Biochemist: The target is a leucine-rich repeat domain-containing protein from an uncultured Ruminococcus species, and the binder is a 74-residue minibinder.

Target sequence: MNEDFYIKGNVLRKYKGNEENVVIPDNVEIIDEKAFRLCQSVVSIVVPDSVTQIRWGAFSFCPNLEKITIPSSVMLISLTAIEGSSKLKTIDMPDNDSYYVKDNCIYSKTDPEYVIKTTINGVLSD

Starting design: MTPYDVLKKLKKIGKTPSLKKRINGFENALDSGASNSKVIDKVFLVVDQAQKDGEYKKAKQFLKLLRMLVKLVN

Predicted starting complex, target first:
């Protein structure tokens, strides 16, 4: 098991690495709650074709995150998945049946009021 | 406005047992003096619960309150 990725079964529980450009392993089916929360290093993330769910806060408060690539296999994305990742400016999501991207926001194809975006500006302070 | 004003607004909207449970978690975090990050996570959980329950209008309302809370504690 790669020490940068805490994976239990097919669930990515936490990214523990310090890389700028992260490719999530292709045995992951679920990106768990807060998996990348407060990750200071990450600039780009590639979500592999095995992933079907992105849970709450999975990519929240990543201050340097600029790009996420999300595959067509993802069927469930939490409303808060990218909250607080205020530098996120590119969401690449080709050919997804459940969602589409417009103006750096992710929209549900079945409920256009269901919008996944970063709405929080600022860095969390403890 | 204070974080307790956010709590009051959450309570007015979240009346189901599942939402009340998550809102109580937020209240307990405030009362115990938990870190700003932990307090904010409790409201993330309220939004997530509303989404799981299919309460999308409430989830949108809770997202607005989450944004207010982050501004208040930052």
């Amino acid at each position: 098991m790669n020490e940068d990725f805490y994976i239990k079964g097919n669930v990515l529980r936490k990214y523990k690495g310090n890389e700028e450009n992260v490719v999530i392993p292709d045995n992951v089916e679920i990106i768990d709650e807060k998996a990348f929360r407060l990750c200071q290093s990450v600039v780009s993330i590639v979500v592999p074709d095995s992933v079907t769910q992105i849970r709450w806060g999975a990519f929240s408060f990543c201050p340097n995150l600029e790009k996420i690539t999300i595959p067509s296999s993802v069927m469930l994305i939490s409303l808060t998945a990218i909250e607080g990742s205020s530098k996120l400016k590119t969401i690449d999501m080709p050919d997804n049946d459940s969602y589409y991207v417009k103006d750096n926001c992710i929209y549900s194809k079945t409920d256009p009021e269901y919008v996944i975006k970063t709405t929080i500006n600022g860095v969390l302070s403890d | 406005m204070t974080p307790y004003d956010v709590l009051k607004k959450l309570k007015k909207i979240g009346k189901t047992p599942s939402l009340k449970k998550r809102i109580n978690g937020f209240e307990n975090a405030l009362d115990s003096g938990a870190s700003n990050s932990k307090v904010i996570d409790k409201v993330f959980l309220v939004v997530d619960q509303a989404q799981k329950d299919g309460e999308y209008k409430k989830a949108k309302q809770f997202l607005k309150l989450l944004r207010m809370l982050v501004k208040l504690v930052n």

How does it sit?

Structural biologist: Every structure and binding effect here is inferred by computation, not measured. The binder's helix 3 lies against target loops, with D41 pairing with positive charges, F44 filling a partly aromatic patch and Q51 hydrogen-bonding to backbone. Helix 4 adds packing against target L79, T119 and I120.

Biochemist: With that as the incumbent, what does Q51I+L63F do?

Structural biologist: Binder Q51 hydrogen-bonds to target Y114 and the backbone of I77 and L79, while binder L63 rests against L79. The candidate is a much poorer predicted binder, with no reliable placement. Isoleucine's side chain cannot make those bonds, though either mutation could be responsible.

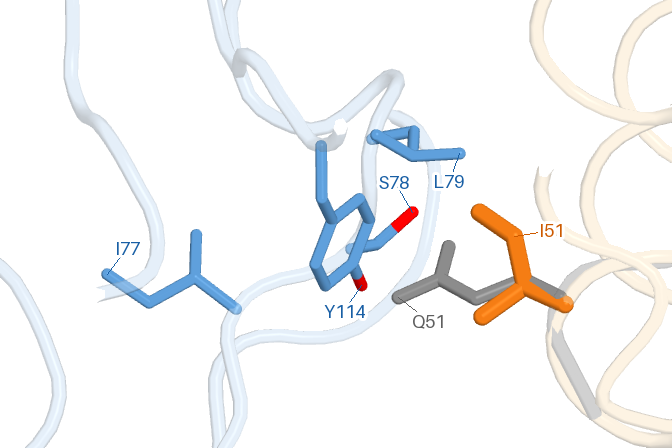
Q51I is overlaid on the earlier pose near target I77, S78, L79 and Y114, with the old side chain gray, the new orange and target residues blue. Dashes in these pictures mark polar contacts in a single prediction; the description keeps to bonds found in a majority of the models.

Biochemist: What about D41N+K60E?

Structural biologist: Binder D41 forms salt bridges with target K34 and R37 and touches W56; binder K60 grazes target E113. The pair is predicted to be strongly deleterious, leaving the pose uncertain. Lost attraction at 41 or new repulsion at 60 could explain it.

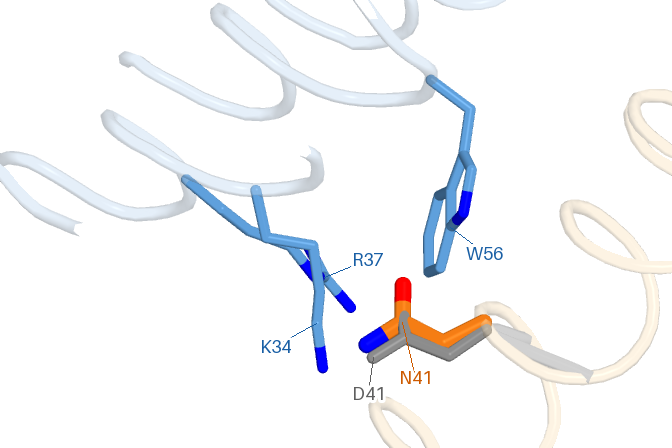
D41N is overlaid on the earlier pose beside target K34, R37 and W56.

Biochemist: And Q51R+N74H?

Structural biologist: Binder Q51 bonds to the target backbone, while N74, in a binder loop, brushes target V123 and L124. These mutations are predicted to destabilize the complex greatly, and no dependable pose emerges. Arginine can donate hydrogen bonds but may be too long here, although its effect isn't isolated.

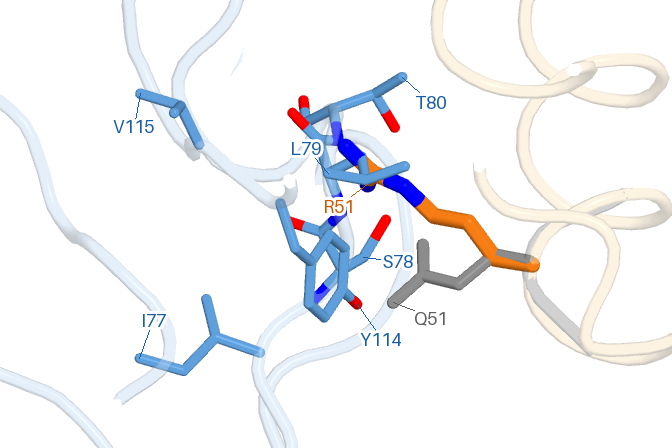
Q51R is overlaid on the earlier pose near target I77, L79 and Y114.

Biochemist: How does Q51Y fare alone?

Structural biologist: It replaces that same glutamine, which also nestles against target S78. The result is a far poorer predicted binder without a settled position. A rigid ring probably cannot reproduce the amide's hydrogen-bond geometry.

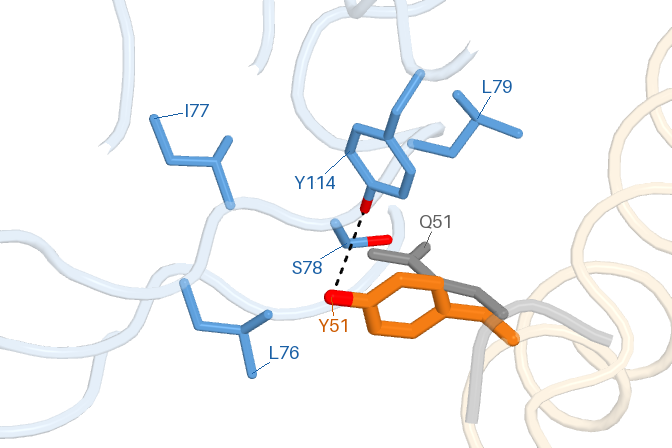
Q51Y appears with target L76, I77, S78, L79 and Y114.

Biochemist: And Q51M?

Structural biologist: Exchanging the backbone-bonded glutamine for methionine is predicted to be highly deleterious, with no trustworthy pose. Methionine is flexible and similar in size, which suggests that the polar amide itself matters.

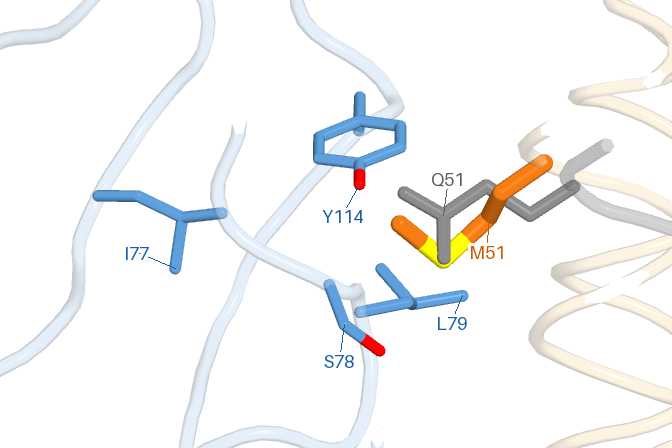
Q51M appears beside target I77, S78, L79 and Y114.

Biochemist: What happens with D41K+F44Y?

Structural biologist: Binder D41 pairs with target K34 and R37, and binder F44 sits among target W56, G57, S60, F61, T80 and E83. Predicted binding is much poorer, and the placement is unresolved. Lysine probably repels the basic residues, and tyrosine's hydroxyl may crowd the patch.

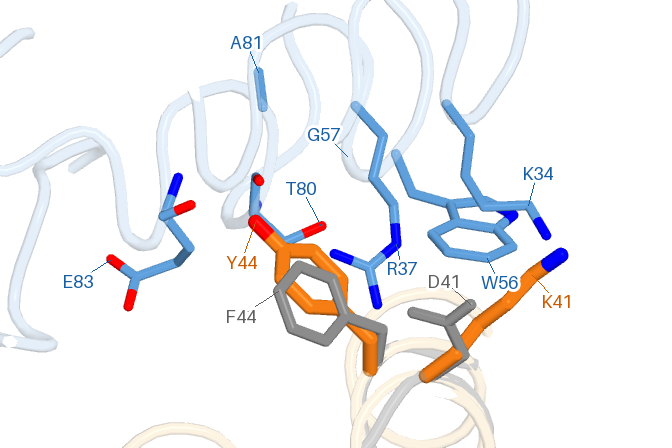
D41K+F44Y is overlaid on the earlier pose near target K34, R37, W56 and T80.

Biochemist: What of L45I+D48F?

Structural biologist: Both original residues, on helix 3, lean on target W56. The candidate is a poorer predicted binder. Binder I45 keeps that contact, and F48 spreads across target R55, W56, L76 and S78. Binder Q51 shifts its packing from target L79 to L76, while binder K60 and R67 gain bonds to target E113 and T119, respectively. These contacts don't readily explain the decline.

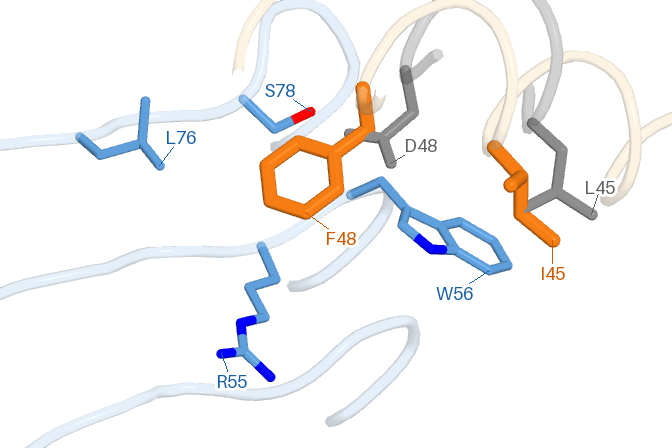
L45I+D48F appears with target R55, W56, L76 and S78.

Biochemist: And V47L+V70A?

Structural biologist: Binder V47, on helix 3, meets target L79 and T80; V70, on helix 4, meets target I120. Together the mutations are predicted to destabilize the complex severely, giving no reliable arrangement. Leucine might crowd its site, or alanine might leave a gap.

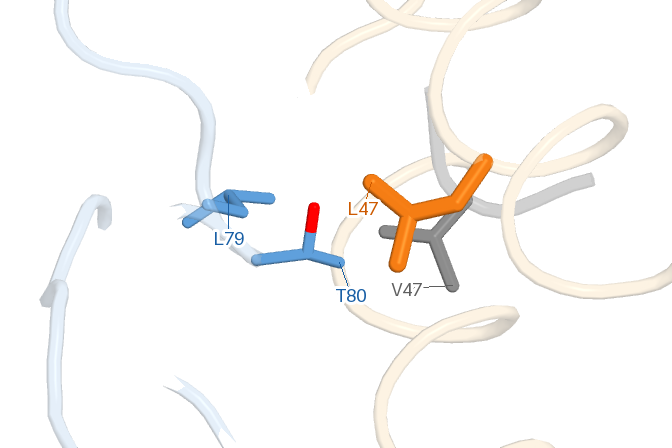
V47L appears beside target L79 and T80.

Biochemist: What does D48M do?

Structural biologist: Binder D48 lies against target W56. Methionine makes a much poorer predicted binder, with no convincing pose. Perhaps this position prefers a short or charged side chain, but the contacts don't show why.

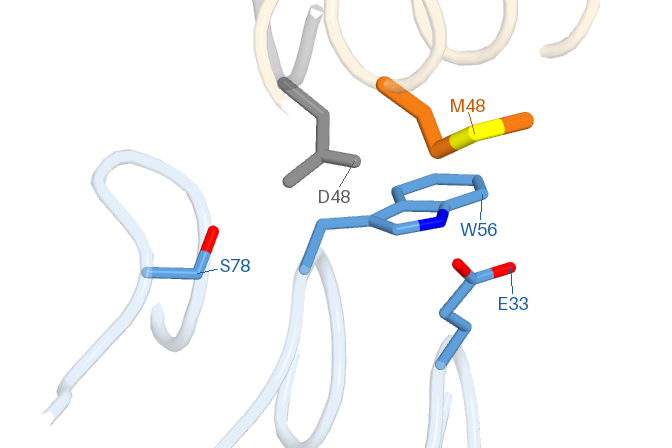
D48M appears with target E33, W56 and S78.

Biochemist: How about N36Y+L63F?

Structural biologist: Binder N36, on helix 3, has no persistent contact, while L63 touches target L79. The combination is predicted to be strongly deleterious, and its pose is uncertain. Phenylalanine may be too bulky at 63, but neither candidate containing it isolates it.

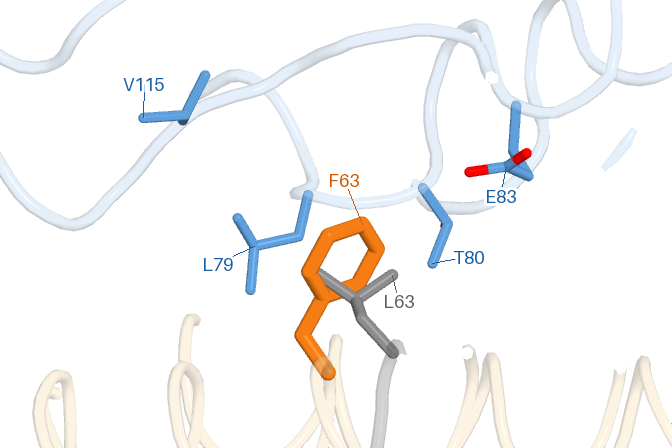
L63F appears among target L79, T80, E83 and V115.

Biochemist: And N36L+D41W?

Structural biologist: Binder N36 lacks a steady partner, whereas D41 has its salt bridges to target K34 and R37. This is a far poorer predicted binder that cannot be placed reliably. Losing the carboxylate would fit all three replacements of D41, though each comes with another mutation.

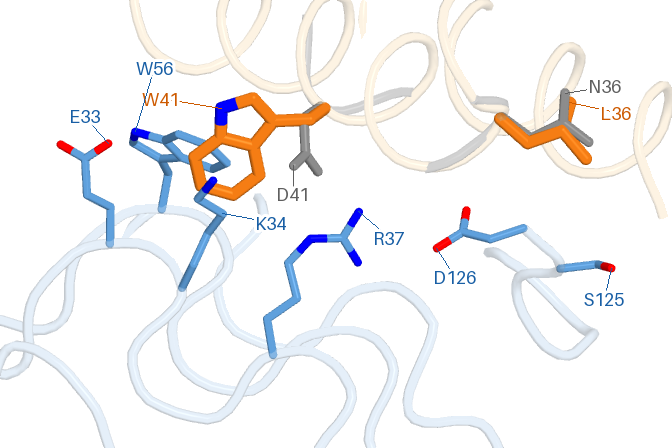
N36L+D41W is overlaid on the earlier pose near target K34, R37, W56 and D126.

Biochemist: What about K38E+L45I?

Structural biologist: On helix 3, K38 makes no lasting contact and L45 touches target W56. The pair is predicted to be beneficial and becomes the incumbent. Binder E38 still has no steady partner, I45 stays against target W56, and binder R67 gains a hydrogen bond to target T119. A more negative helix may suit target K34 and R37, but neither mutation can take sole credit.

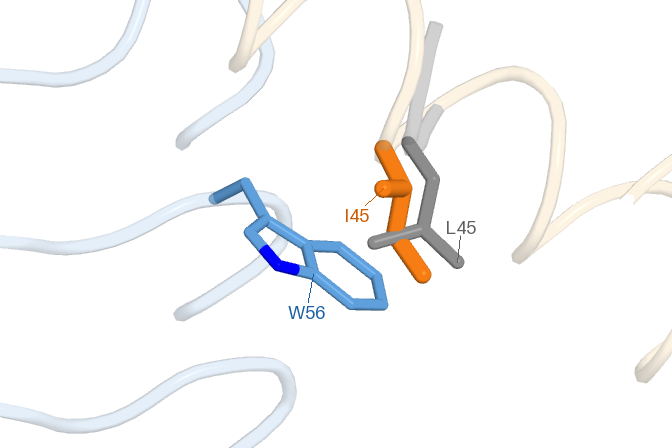
L45I appears against target W56.

Biochemist: On that background, what does S37E do?

Structural biologist: Binder S37, on helix 3, hydrogen-bonds to target R37 and, through its own backbone, to target D126. Glutamate is predicted to stabilize the complex greatly, so it joins the incumbent. It forms a salt bridge with target R37, a plausible source of the gain. Helix 4 contacts change too: Y56 and K57 meet target E113, and binder R67 leaves target T119 for E83. Binder V47 loses contact with target L79.

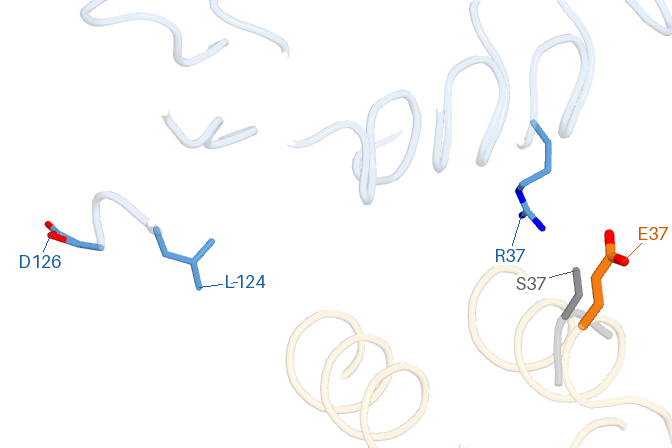
S37E appears with target R37, L124 and D126.

Biochemist: And adding K60H+L63I?

Structural biologist: In the incumbent's helix 4, K60 forms a salt bridge with target E113, and binder L63 only skims target L79, T80 and E83. The candidate is a better predicted binder and takes over as incumbent. Binder H60 hydrogen-bonds to the backbone of target E113 and contacts V115, while binder I63 settles against target T80. Binder Y56 gains packing with target L79 and a hydrogen bond to D111. A closer fit probably outweighs the lost salt bridge, though the mutations' contributions can't be separated.

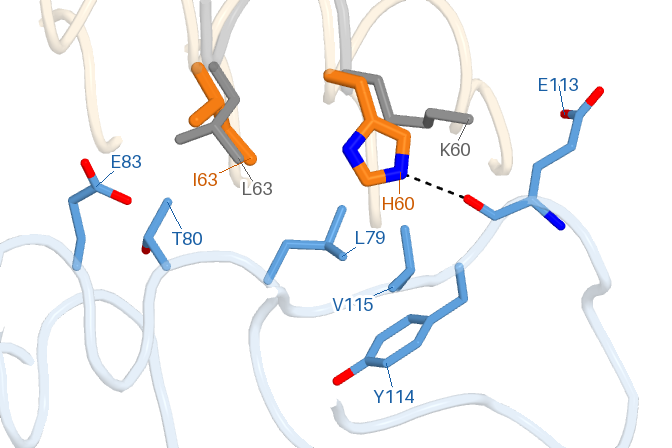
K60H+L63I appears near target L79, T80, E113 and V115.

Biochemist: What happens with F44E+H60V?

Structural biologist: Binder F44 covers the patch around target W56 and F61, and binder H60 holds the backbone of target E113. The change is predicted to be severely deleterious. Binder E44 forms a salt bridge with target R37, hydrogen-bonds to T80 and still touches W56, but covers less of the patch. Binder V60 hardly reaches target E113. Elsewhere, binder Q51 gains target Y114 and binder Y56 loses target L79. The new polar bonds apparently cannot replace what the two rings provide.

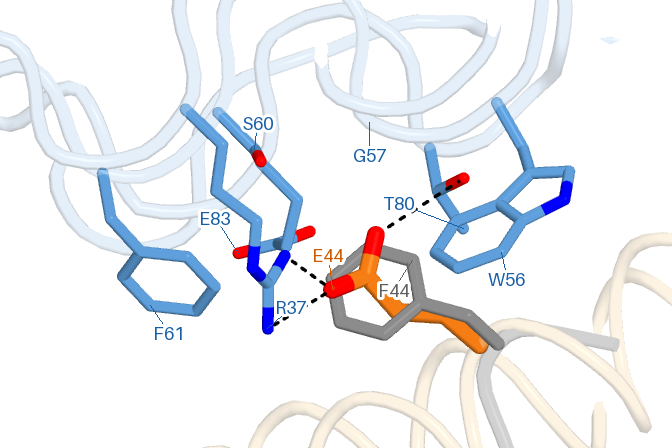
F44E appears among target R37, W56, F61 and T80.

Biochemist: And D48L+Q51Y?

Structural biologist: Binder D48 still rests on target W56, and binder Q51 bonds to the backbone of target I77 and L79. Predicted binding is far poorer, without a credible pose. That agrees with the single mutations at both positions and may reflect the loss of their polar groups.

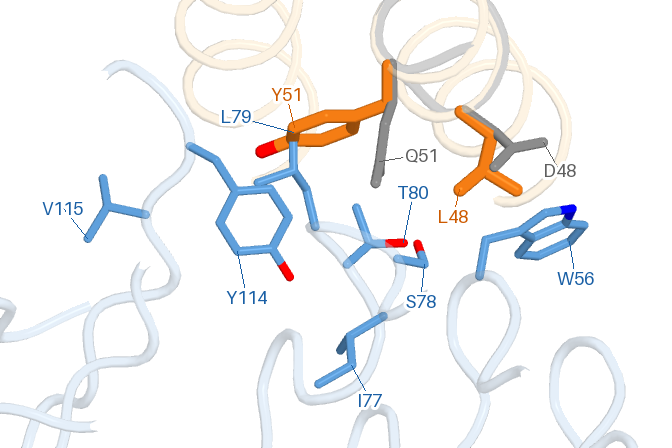
D48L+Q51Y is overlaid on the earlier pose near target W56, I77, L79 and Y114.

Biochemist: Which design is best overall?

Structural biologist: The one carrying S37E+K38E+L45I+K60H+L63I. It is a far better predicted binder than the start, with a confidently modelled interface.

Final design: MTPYDVLKKLKKIGKTPSLKKRINGFENALDSGASNEEVIDKVFIVVDQAQKDGEYKKAHQFIKLLRMLVKLVN

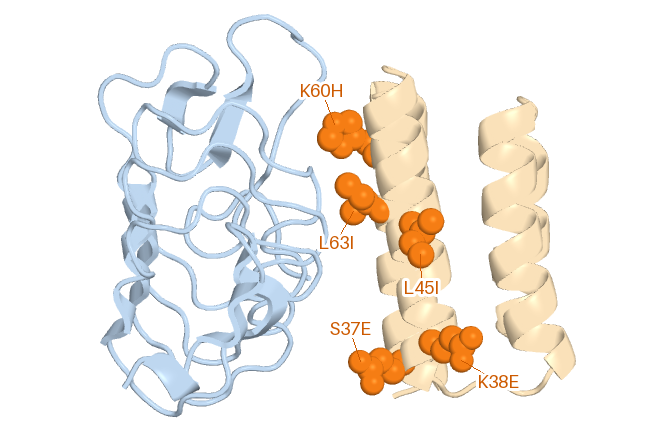
The final complex shows the target in pale blue and the binder in pale orange, with mutated side chains as orange spheres.

Biochemist: So what does this target want from a binder?

Structural biologist: On helix 3, the predictions favor acidic residues at 37 and 41 facing the target's K34 and R37 patch, phenylalanine at 44 against target W56 and F61, and glutamine at 51 bonding to the backbone of target I77 and L79. Around these, they favor compact hydrophobic residues at binder 45 and 47, aspartate at 48 and possibly negative charge at 38.

On helix 4, they favor H60 together with I63, supported by Y56 bonding to target D111, and by binder K57 and R67 pairing with target E113 and E83.

They argue against replacing binder Q51 or putting a large hydrophobic residue at 48. Less directly, from paired mutations, they also disfavor removing the charge at 41, making 44 more polar, or enlarging 47 or 63.